# Fitting a minibinder to the strand edges and polar loop of orotate phosphoribosyltransferase

This site poses a mixed chemical problem. Exposed strands offer backbone hydrogen bonds and greasy side chains, while a neighbouring polar loop sits among both acids and bases. Any group buried there needs partners to replace the water it sheds.

The target is orotate phosphoribosyltransferase from Gemmatimonadota, possibly a single domain of it: MTDRDALMRLLAEHSIRRGKFVLASGKISSIYVDARLTTMSPEGMTLIGPIALQKIRTTGWNPDSIGGLTLGADPISFAISYASSISSQPLRAFTVRKETKSHGTRNLIEGPFIRGDQVVIIEDVITTGKSAIQAIEAVYEADGKVLGVLALIDREEGGLEAVQTSGHNVLSILSIREILEIERNQKSY

The starting binder has 65 residues: MPILFEADDEDDVAEVEELEDLGVDDDGNPVLRYRVTDARSGDVMEATARTVVDDDGNVLLRRIS

Co-folded model of the target and the binder:
């Protein structure tokens, strides 16, 4: 069993909630993905860091730092930074605070981000792409450059397309369809 | 927590339960009253919303009150 397969099994076991939900887009769904139940777990973080780091390395983007909109991105960003610590090119992690109407986008970045950094934006679950775009905007406001977006889970709700339309590279590690297929197989044996 | 059904935050997800069928609006959209539970905090409210279908065929809830 690969580490990617192990991560999908954890997500299927711990992060899929069924019910009647309204997503951020307003769309009705029978499924809510609470990725934090895996990304904030010891087993999840142990798998996610190396998997996501390798995904970034194979792109050739070569970022200085990685981060995204709090809170969903934070455990993933930190796991990547930790996994990178023994490499010749460690990655610094940052967080982007959520914008409020009274504050705008200024001073939203926390942590060891450096002006001029080339970054990868991290998402836990990309749905509409709005949170990724907010994080992109915050990095530009802080005089950084965005090389791309890496989402752990594509919800398959148009978020990848929205980021692409904004002119940015985007990848996902997993899709919701893959996770749900694993969940079905775990139950049907 | 008054912001649902067209939230600006990808984390804004709510579980909904139909409480009362209020008929249809002037455009024929179903209107119901819902119990709305924030999926993260567990905070509960009630809201009235219409059900609409967008150009891509997606079923959406749009809050009225």
């Amino acid at each position: 069993m690969t580490d990617r397969d192990a991560l999908m099994r954890l997500l299927a076991e711990h992060s899929i909630r069924r019910g009647k939900f309204v997503l951020a887009s307003g769309k009705i769904s029978s499924i809510y993905v609470d990725a934090r139940l895996t990304t904030m777990s010891p087993e999840g973080m142990t798998l996610i860091g190396p998997i996501a780091l390798q995904k970034i390395r194979t792109t050739g983007w070569n970022p200085d730092s990685i981060g995204g909109l709090t809170l969903g991105a934070d455990p993933i960003s930190f796991a990547i930074s930790y996994a990178s610590s023994i490499s010749s090119q460690p990655l610094r992690a940052f967080t982007v605070r959520k914008e409020t109407k009274s504050h705008g986008t200024r001073n939203l970045i926390e942590g060891p981000f450096i002006r001029g950094d080339q970054v990868v934006i991290i998402e836990d679950v990309i749905t509409t792409g709005k949170s990724a775009i907010q994080a992109i905007e915050a990095v530009y406001e802080a005089d950084g450059k965005v090389l791309g977006v890496l989402a752990l889970i594509d919800r398959e709700e148009g978020g990848l397309e929205a980021v692409q339309t904004s002119g940015h590279n985007v990848l996902s590690i997993l899709s919701i369809r893959e996770i749900l297929e694993i969940e079905r197989n775990q139950k049907s044996y | 927590m008054p912001i649902l059904f067209e939230a600006d935050d990808e984390d804004d997800v709510a579980e909904v339960e139909e409480l009362e069928d209020l008929g249809v609006d002037d455009d024929g959209n179903p209107v119901l009253r819902y119990r709305v539970t924030d999926a993260r905090s567990g905070d509960v409210m009630e809201a009235t919303a219409r059900t609409v279908v967008d150009d891509d065929g997606n079923v959406l809830l749009r809050r009225i009150s």

All structures and binding outcomes here are computed rather than measured.

Initially, the binder's first strand pairs with target Lys20 and Val22, and its fourth with target Gly26 and Ile28. Binder Glu10 reaches the target's Thr127–Ser131 stretch. Each candidate is built on, and compared with, the best design so far, called the parent.

## D9N/A14E

With D9N/A14E, would the complex be more or less stable? Less stable, the prediction says. In the binder's loop, Asn9 still touches target Lys98 but cannot form aspartate's salt bridge. Binder Glu14 keeps its strand pairing with target Val22, while binder Asp12 loses its backbone bond to target Ala24. Either change could be responsible.

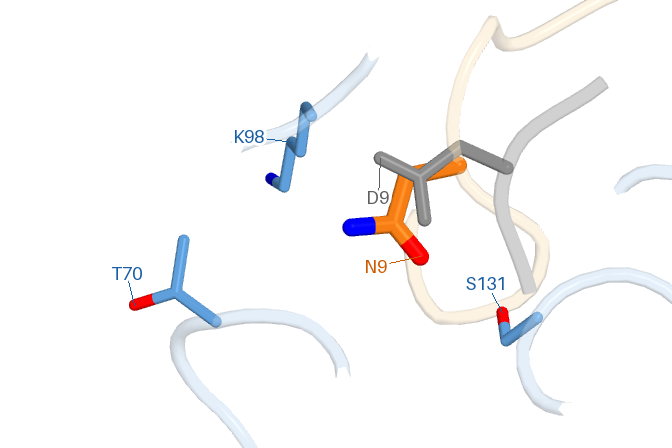
D9N near target Thr70, Lys98 and Ser131, with the old side chain gray, the new orange and target residues blue. Throughout, dashed lines are the polar contacts of just the one model drawn; a bond that most other predictions lack is treated as absent in the text.

## E6H/A39M

Is it true that E6H/A39M would impair recognition? No, predicted recognition improves, and this candidate becomes the parent. Binder Ala39 touches target Tyr32 and hydrogen-bonds to target Arg17; Met39 gives up that bond but covers both Phe21 and Tyr32, plausibly a good use of a flexible, greasy chain. Binder Glu6 only grazes target Ala24, and His6 holds no lasting contact, though it may contribute indirectly.

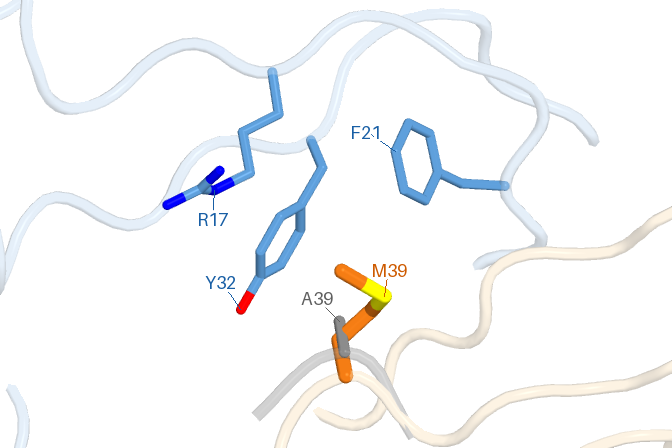
A39M beside target Arg17, Phe21 and Tyr32.

## L4V/E10D

Is L4V/E10D harmful or helpful? Neither, in the model. Binder Val4 touches target Val22 and Ala24 just as leucine does. The shorter binder Asp10 keeps a hydrogen bond to target Thr128 but loses those to the backbone of Lys130 and Ser131, at no evident net cost.

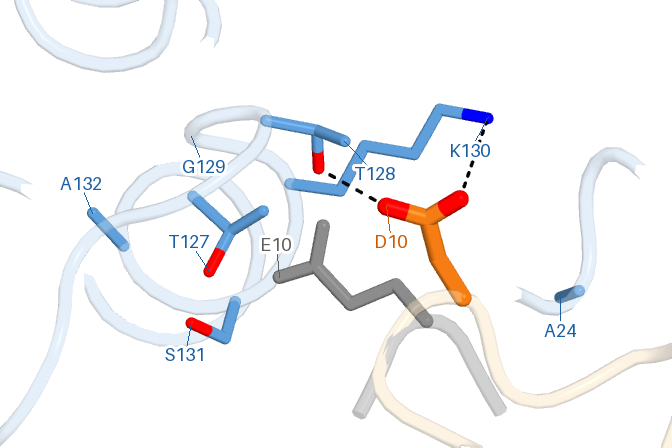
E10D beside target Thr127 through Ala132.

## E10A/E15M

How does E10A/E15M alter binding? It leaves predicted binding about as is. Binder Ala10 gives up glutamate's hydrogen bonds and merely touches target Lys130, but binder Asp11 now bonds to target Thr128, perhaps standing in. On the binder's first strand, Met15 rests against target Phe21 as glutamate does.

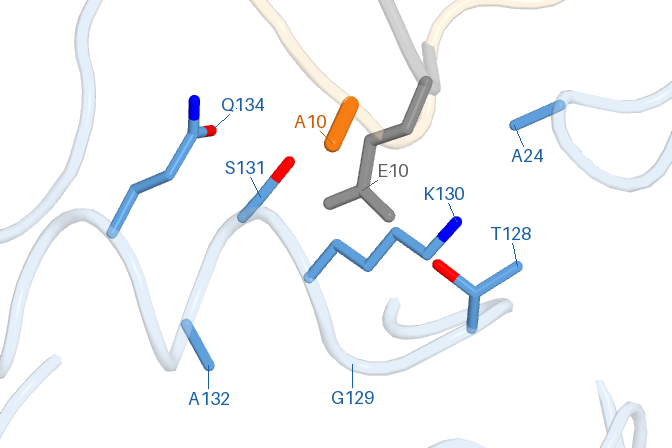
E10A near target Thr128, Lys130 and Ser131.

## E10R/E15I

What does E10R/E15I do to the bound state? It is predicted to be greatly destabilised. No reliable pose emerges, so the new contacts cannot be read. Binder Arg10 may be too long and positive for a spot where glutamate accepts backbone hydrogen bonds, but Ile15 could share the blame.

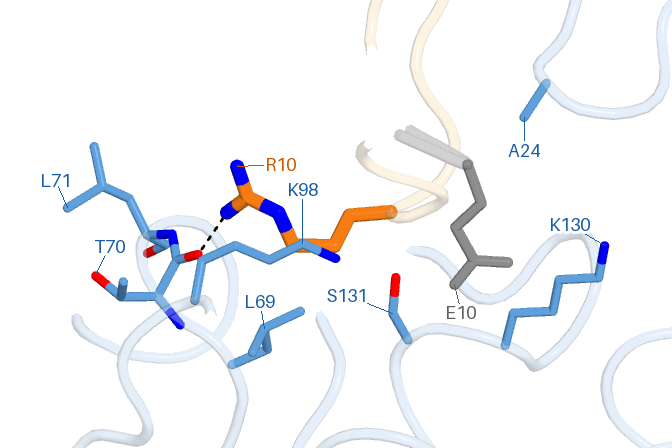
E10R with target Lys98, Lys130 and Ser131.

## D12I/V59W

Would D12I/V59W make the complex more or less stable? Less stable, as modelled. Binder Ile12 and Trp59 retain their backbone bonds to target Ala24 and Ile28, respectively. Yet tryptophan loses valine's packing against Ile28, and binder Glu10 loses its bond to target Lys130. A larger side chain need not make more contact.

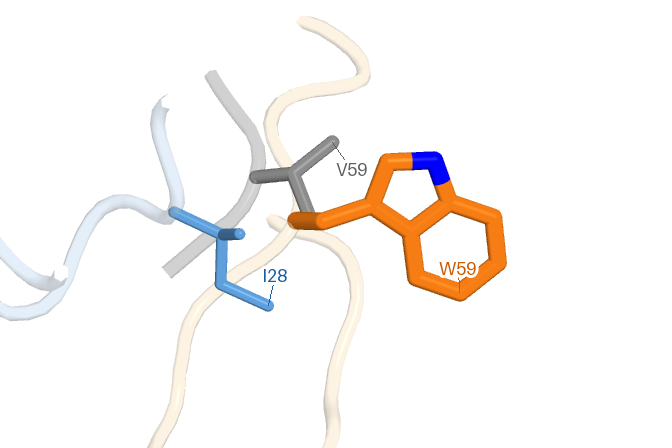
V59W beside target Ile28.

## I3L/M39V

Would I3L/M39V impair recognition? No, predicted recognition stays steady. Binder Leu3 still touches target Val22, and binder Val39 still covers target Phe21 and Tyr32. That aromatic patch seems to accept more than one hydrophobic shape.

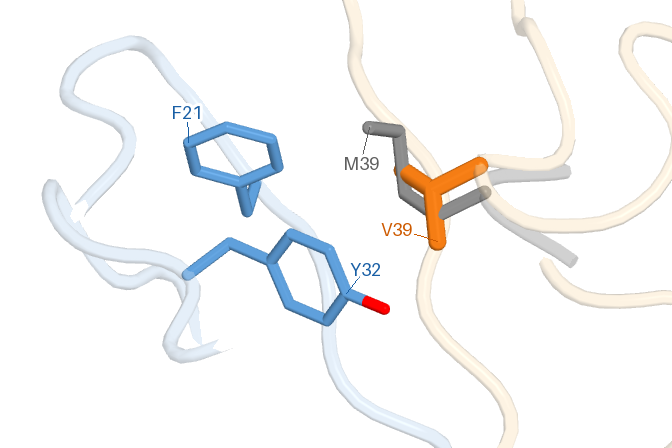
M39V against target Phe21 and Tyr32.

## V13A/V59E

Does V13A/V59E hurt or help? It apparently helps predicted binding, and both changes are carried forward. Binder Ala13 keeps target Leu23 and Tyr32 but releases Phe21, while binder Glu59 keeps the backbone bond to target Ile28 without valine's packing. Elsewhere, binder Ala7 meets target Ala24, and binder Asp9 pairs with target Arg36, although binder Arg40 nears that same positive charge. The loop may be settling differently; the local contacts alone do not explain the gain.

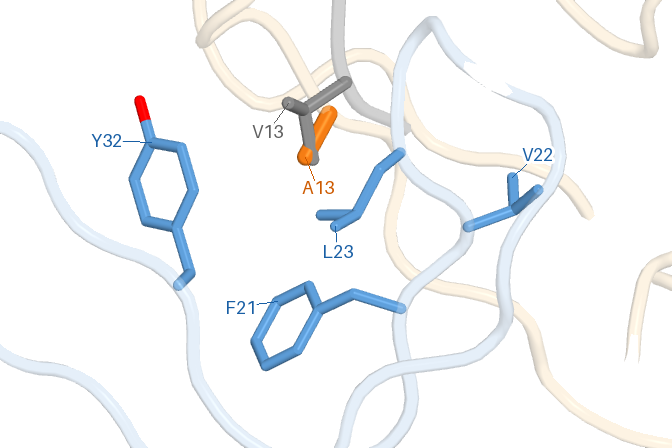
V13A among target Phe21, Val22, Leu23 and Tyr32.

## A7S/D9A

What happens to binding with A7S/D9A? It is computed to stay about the same. Binder Ser7 leaves target Ala24, and binder Ala9 forfeits the salt bridges to target Arg36 and Lys98, so these appear dispensable here. Binder Asp11 takes over from Glu10 in bonding to the backbone of target Thr127 and Thr128, which may compensate.

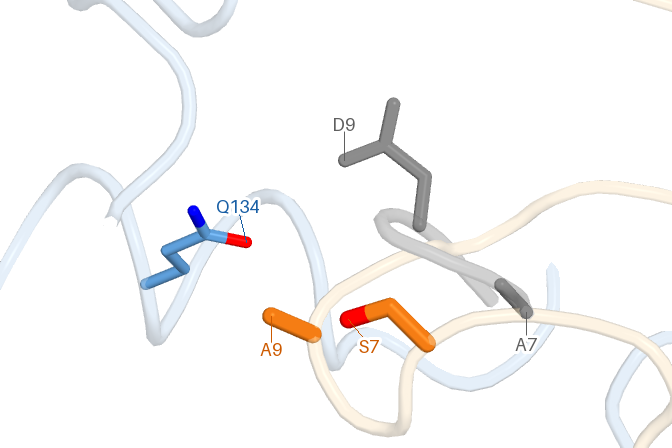
D9A and A7S with target Gln134, the old binder laid onto the new pose.

## D11N/Y34W

How would you characterise the impact of D11N/Y34W on the bound state? It is predicted to be stabilised, making this the new parent. Binder Asp11 sits near a like charge, target Asp124. Neutral Asn11 removes that repulsion and hydrogen-bonds to target Thr127 and the Val125 backbone. On the binder's second strand, Trp34 lies against target Lys20, which tyrosine hardly reaches. Either or both may supply the gain.

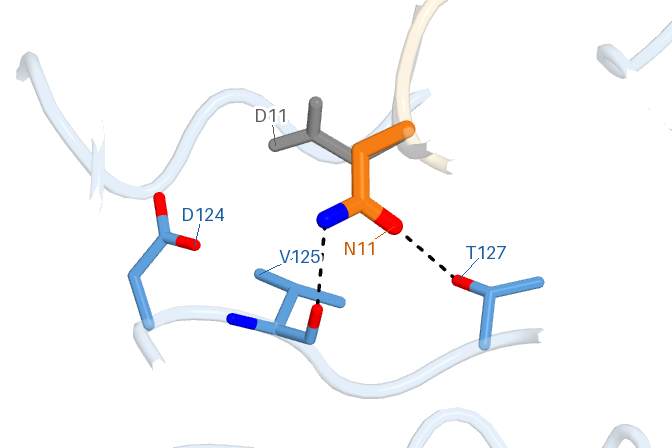
D11N beside target Asp124, Val125 and Thr127.

## E10Y/E59D

With E10Y/E59D, is the complex more or less stable? Less stable, by prediction. In this parent, binder Glu10 bonds to the target backbone from Thr127 through Ser131. Tyr10 abandons that network for target Leu69 and Gln134, and binder Asp9 loses its salt bridge to target Lys98. Binder Asp59 keeps its contacts with target Ile28, making tyrosine the likelier cause.

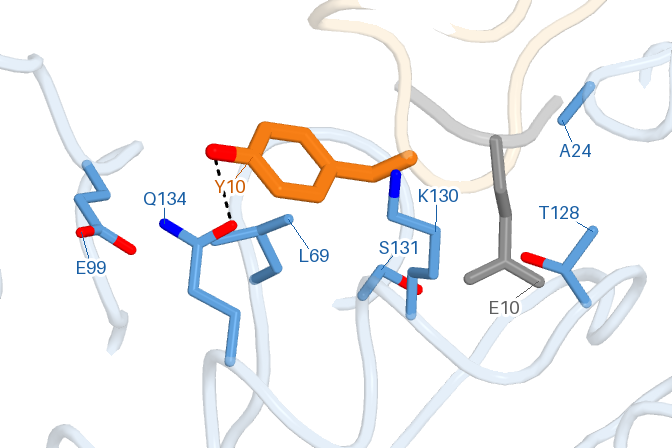
E10Y near target Leu69, Ser131 and Gln134.

## D9I/A14I

Is it fair to say D9I/A14I would impair recognition? Yes, and the predicted loss is large. Binder Ile9 trades the salt bridge with target Lys98 for contact with Lys130. Binder Ile14 adds packing on target Val22, but binder Leu61 loses its backbone bond to target Gly26. Since Ala9 is tolerated without a salt bridge, added bulk at either position may be the trouble.

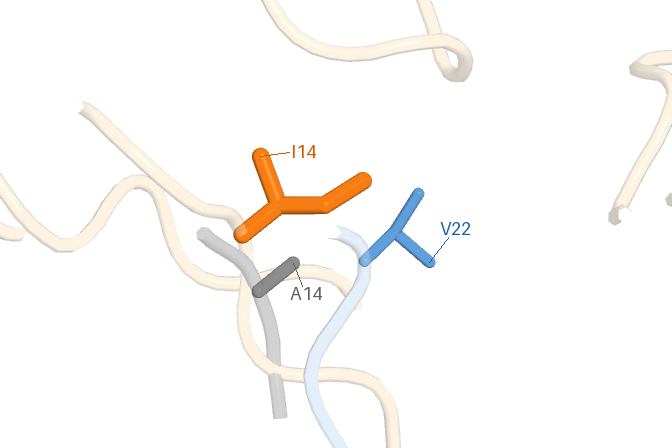
A14I beside target Val22.

## N11Y/T51Q

Is N11Y/T51Q harmful or helpful? Very harmful, the model suggests. Binder Tyr11 exchanges asparagine's bonds to target Val125 and Thr127 for one to Asp124, its ring lying against target Asp34 and Arg36. On the binder's third strand, Gln51 gains contact with target Ile28, but binder Phe5 loses its hold on target Val22, Leu23 and Ala24. The bulky tyrosine may be displacing the binder's loop.

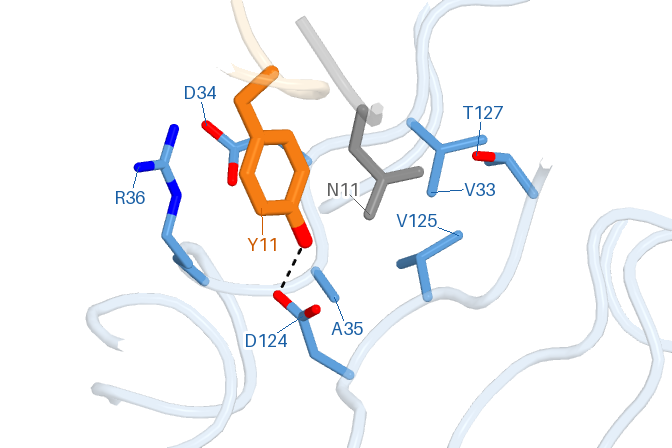
N11Y among target Asp34, Arg36, Asp124, Val125 and Thr127.

## F5Q/L60Y

How does F5Q/L60Y affect binding? Predicted binding hardly moves. Binder Gln5 drops phenylalanine's contacts with target Val22, Leu23 and Ala24, but binder Ile3 and Leu4 move in, apparently covering for it. Binder Tyr60 rests on target Gly26 and Lys27, as leucine does.

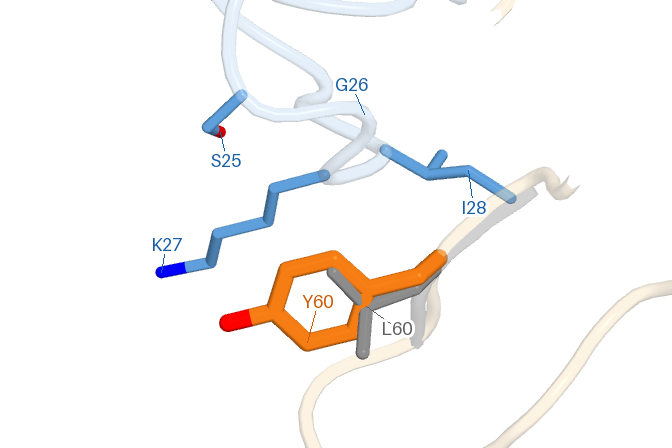
L60Y beside target Gly26 and Lys27.

## D9E/R40W

How does the bound state respond to D9E/R40W? It is destabilised in the prediction. Binder Glu9 preserves the salt bridge to target Lys98, and binder Trp40 replaces arginine's repulsion from target Arg36 with packing on Arg36 and Leu71. Both look reasonable locally, but binder Asn11 loses its bonds to target Val125 and Thr127, turning to Val33, which may outweigh them.

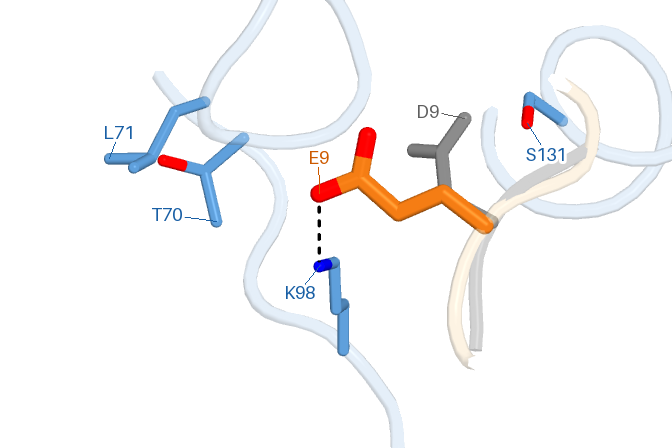
D9E near target Leu71, Lys98 and Ser131.

## F5V/E10Q

Would the complex be more or less stable with F5V/E10Q? Far less stable, as computed. Binder Val5 loses phenylalanine's packing, though a similar loss is tolerated with Gln5. Binder Gln10 only touches target Ser131, without glutamate's hydrogen bonds, and binder Asn11 lets go of target Thr127. Backbone NH groups probably prefer a carboxylate, and unlike in the Ala10 candidate, no aspartate at binder position 11 can substitute.

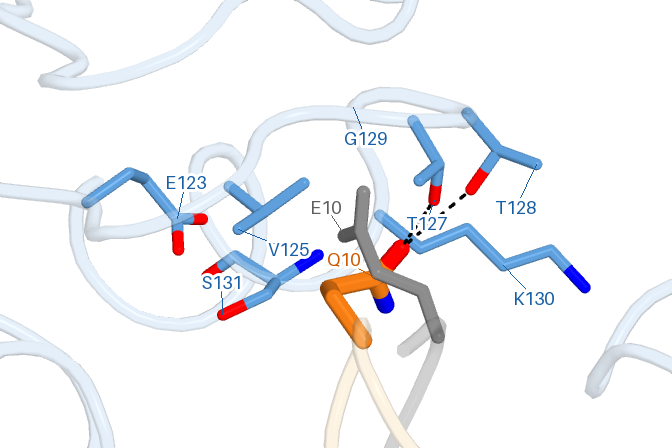
E10Q near target Glu123 and Thr127 through Ser131.

## E15D/E59P

Would E15D/E59P impair recognition? Yes, according to the prediction. The shorter binder Asp15 still touches target Phe21 but loses the salt bridge to target Arg17. Binder Pro59 keeps its packing and backbone bond with target Ile28. Lost reach may matter, as may proline's poor fit in a strand.

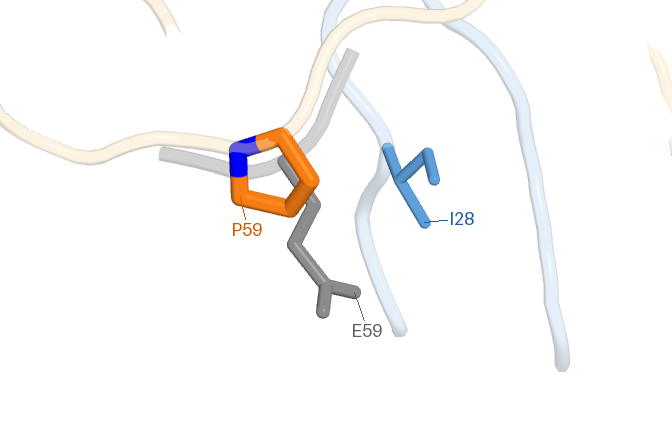
E59P beside target Ile28.

## E10D/T51D

Does E10D/T51D harm or help? It appears to harm predicted binding. Binder Asp10 still bonds to the backbone of target Thr127 through Gly129, but binder Asn11 loses its bonds to target Val125 and Thr127. Binder position 51 goes from grazing target Ile28 to grazing Lys20. Since Asp10 is tolerated in an earlier parent, the cost may come from disturbing Asn11 or from placing aspartate in a strand.

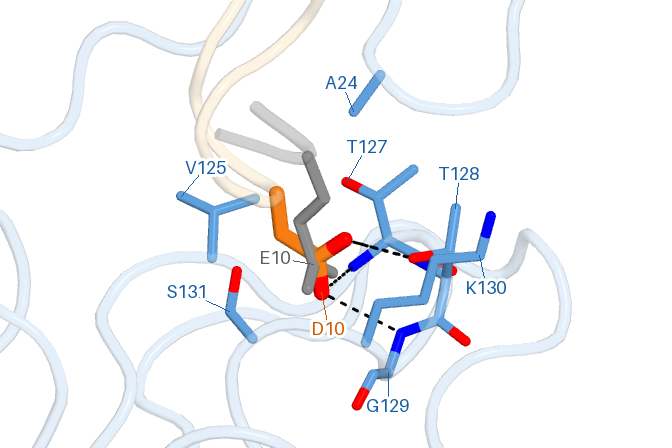
E10D near target Val125 and Thr127 through Ser131.

## What this target asks of a binder

The best design is the D11N/Y34W candidate, which also carries E6H/A39M and V13A/V59E. Its modelled interface is confident, and its predicted binding is far better than the start's.

Its sequence is: MPILFHADDENDAAEVEELEDLGVDDDGNPVLRWRVTDMRSGDVMEATARTVVDDDGNELLRRIS

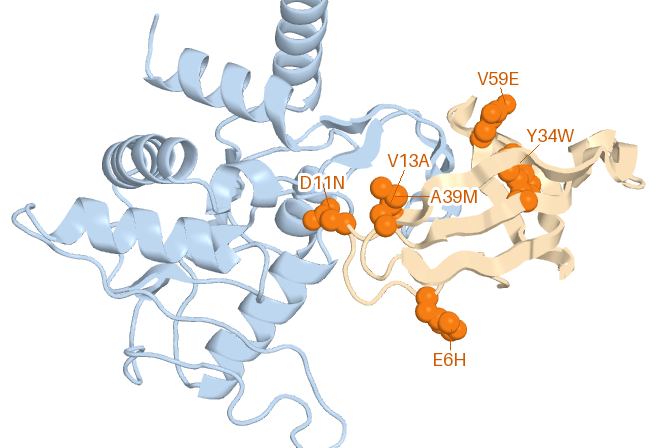
The final complex, with the target pale blue, the binder pale orange and side chains that differ from the start as orange spheres.

The predictions favor backbone pairing on both sides of the target's hairpin: binder Asp12, Ala14 and Val16 with target Ala24, Val22 and Lys20, and binder Glu59 and Leu61 with target Ile28 and Gly26. They also favor hydrophobic cover for target Phe21 through Ala24 and Tyr32, supplied by binder Phe5, a small Ala13, and methionine or valine at 39. Binder Trp34 and Glu18 meet target Lys20, and binder Glu15 reaches target Arg17.

At the polar loop, the favored arrangement is a carboxylate facing target Thr127 through Ser131, best supplied by binder Glu10, with a compact, neutral Asn11 beside target Asp124. The predictions discourage arginine, tyrosine or glutamine at binder position 10, tyrosine at 11, larger residues at 14, and tryptophan or proline at 59. Because every change comes paired with another, these preferences remain inferences.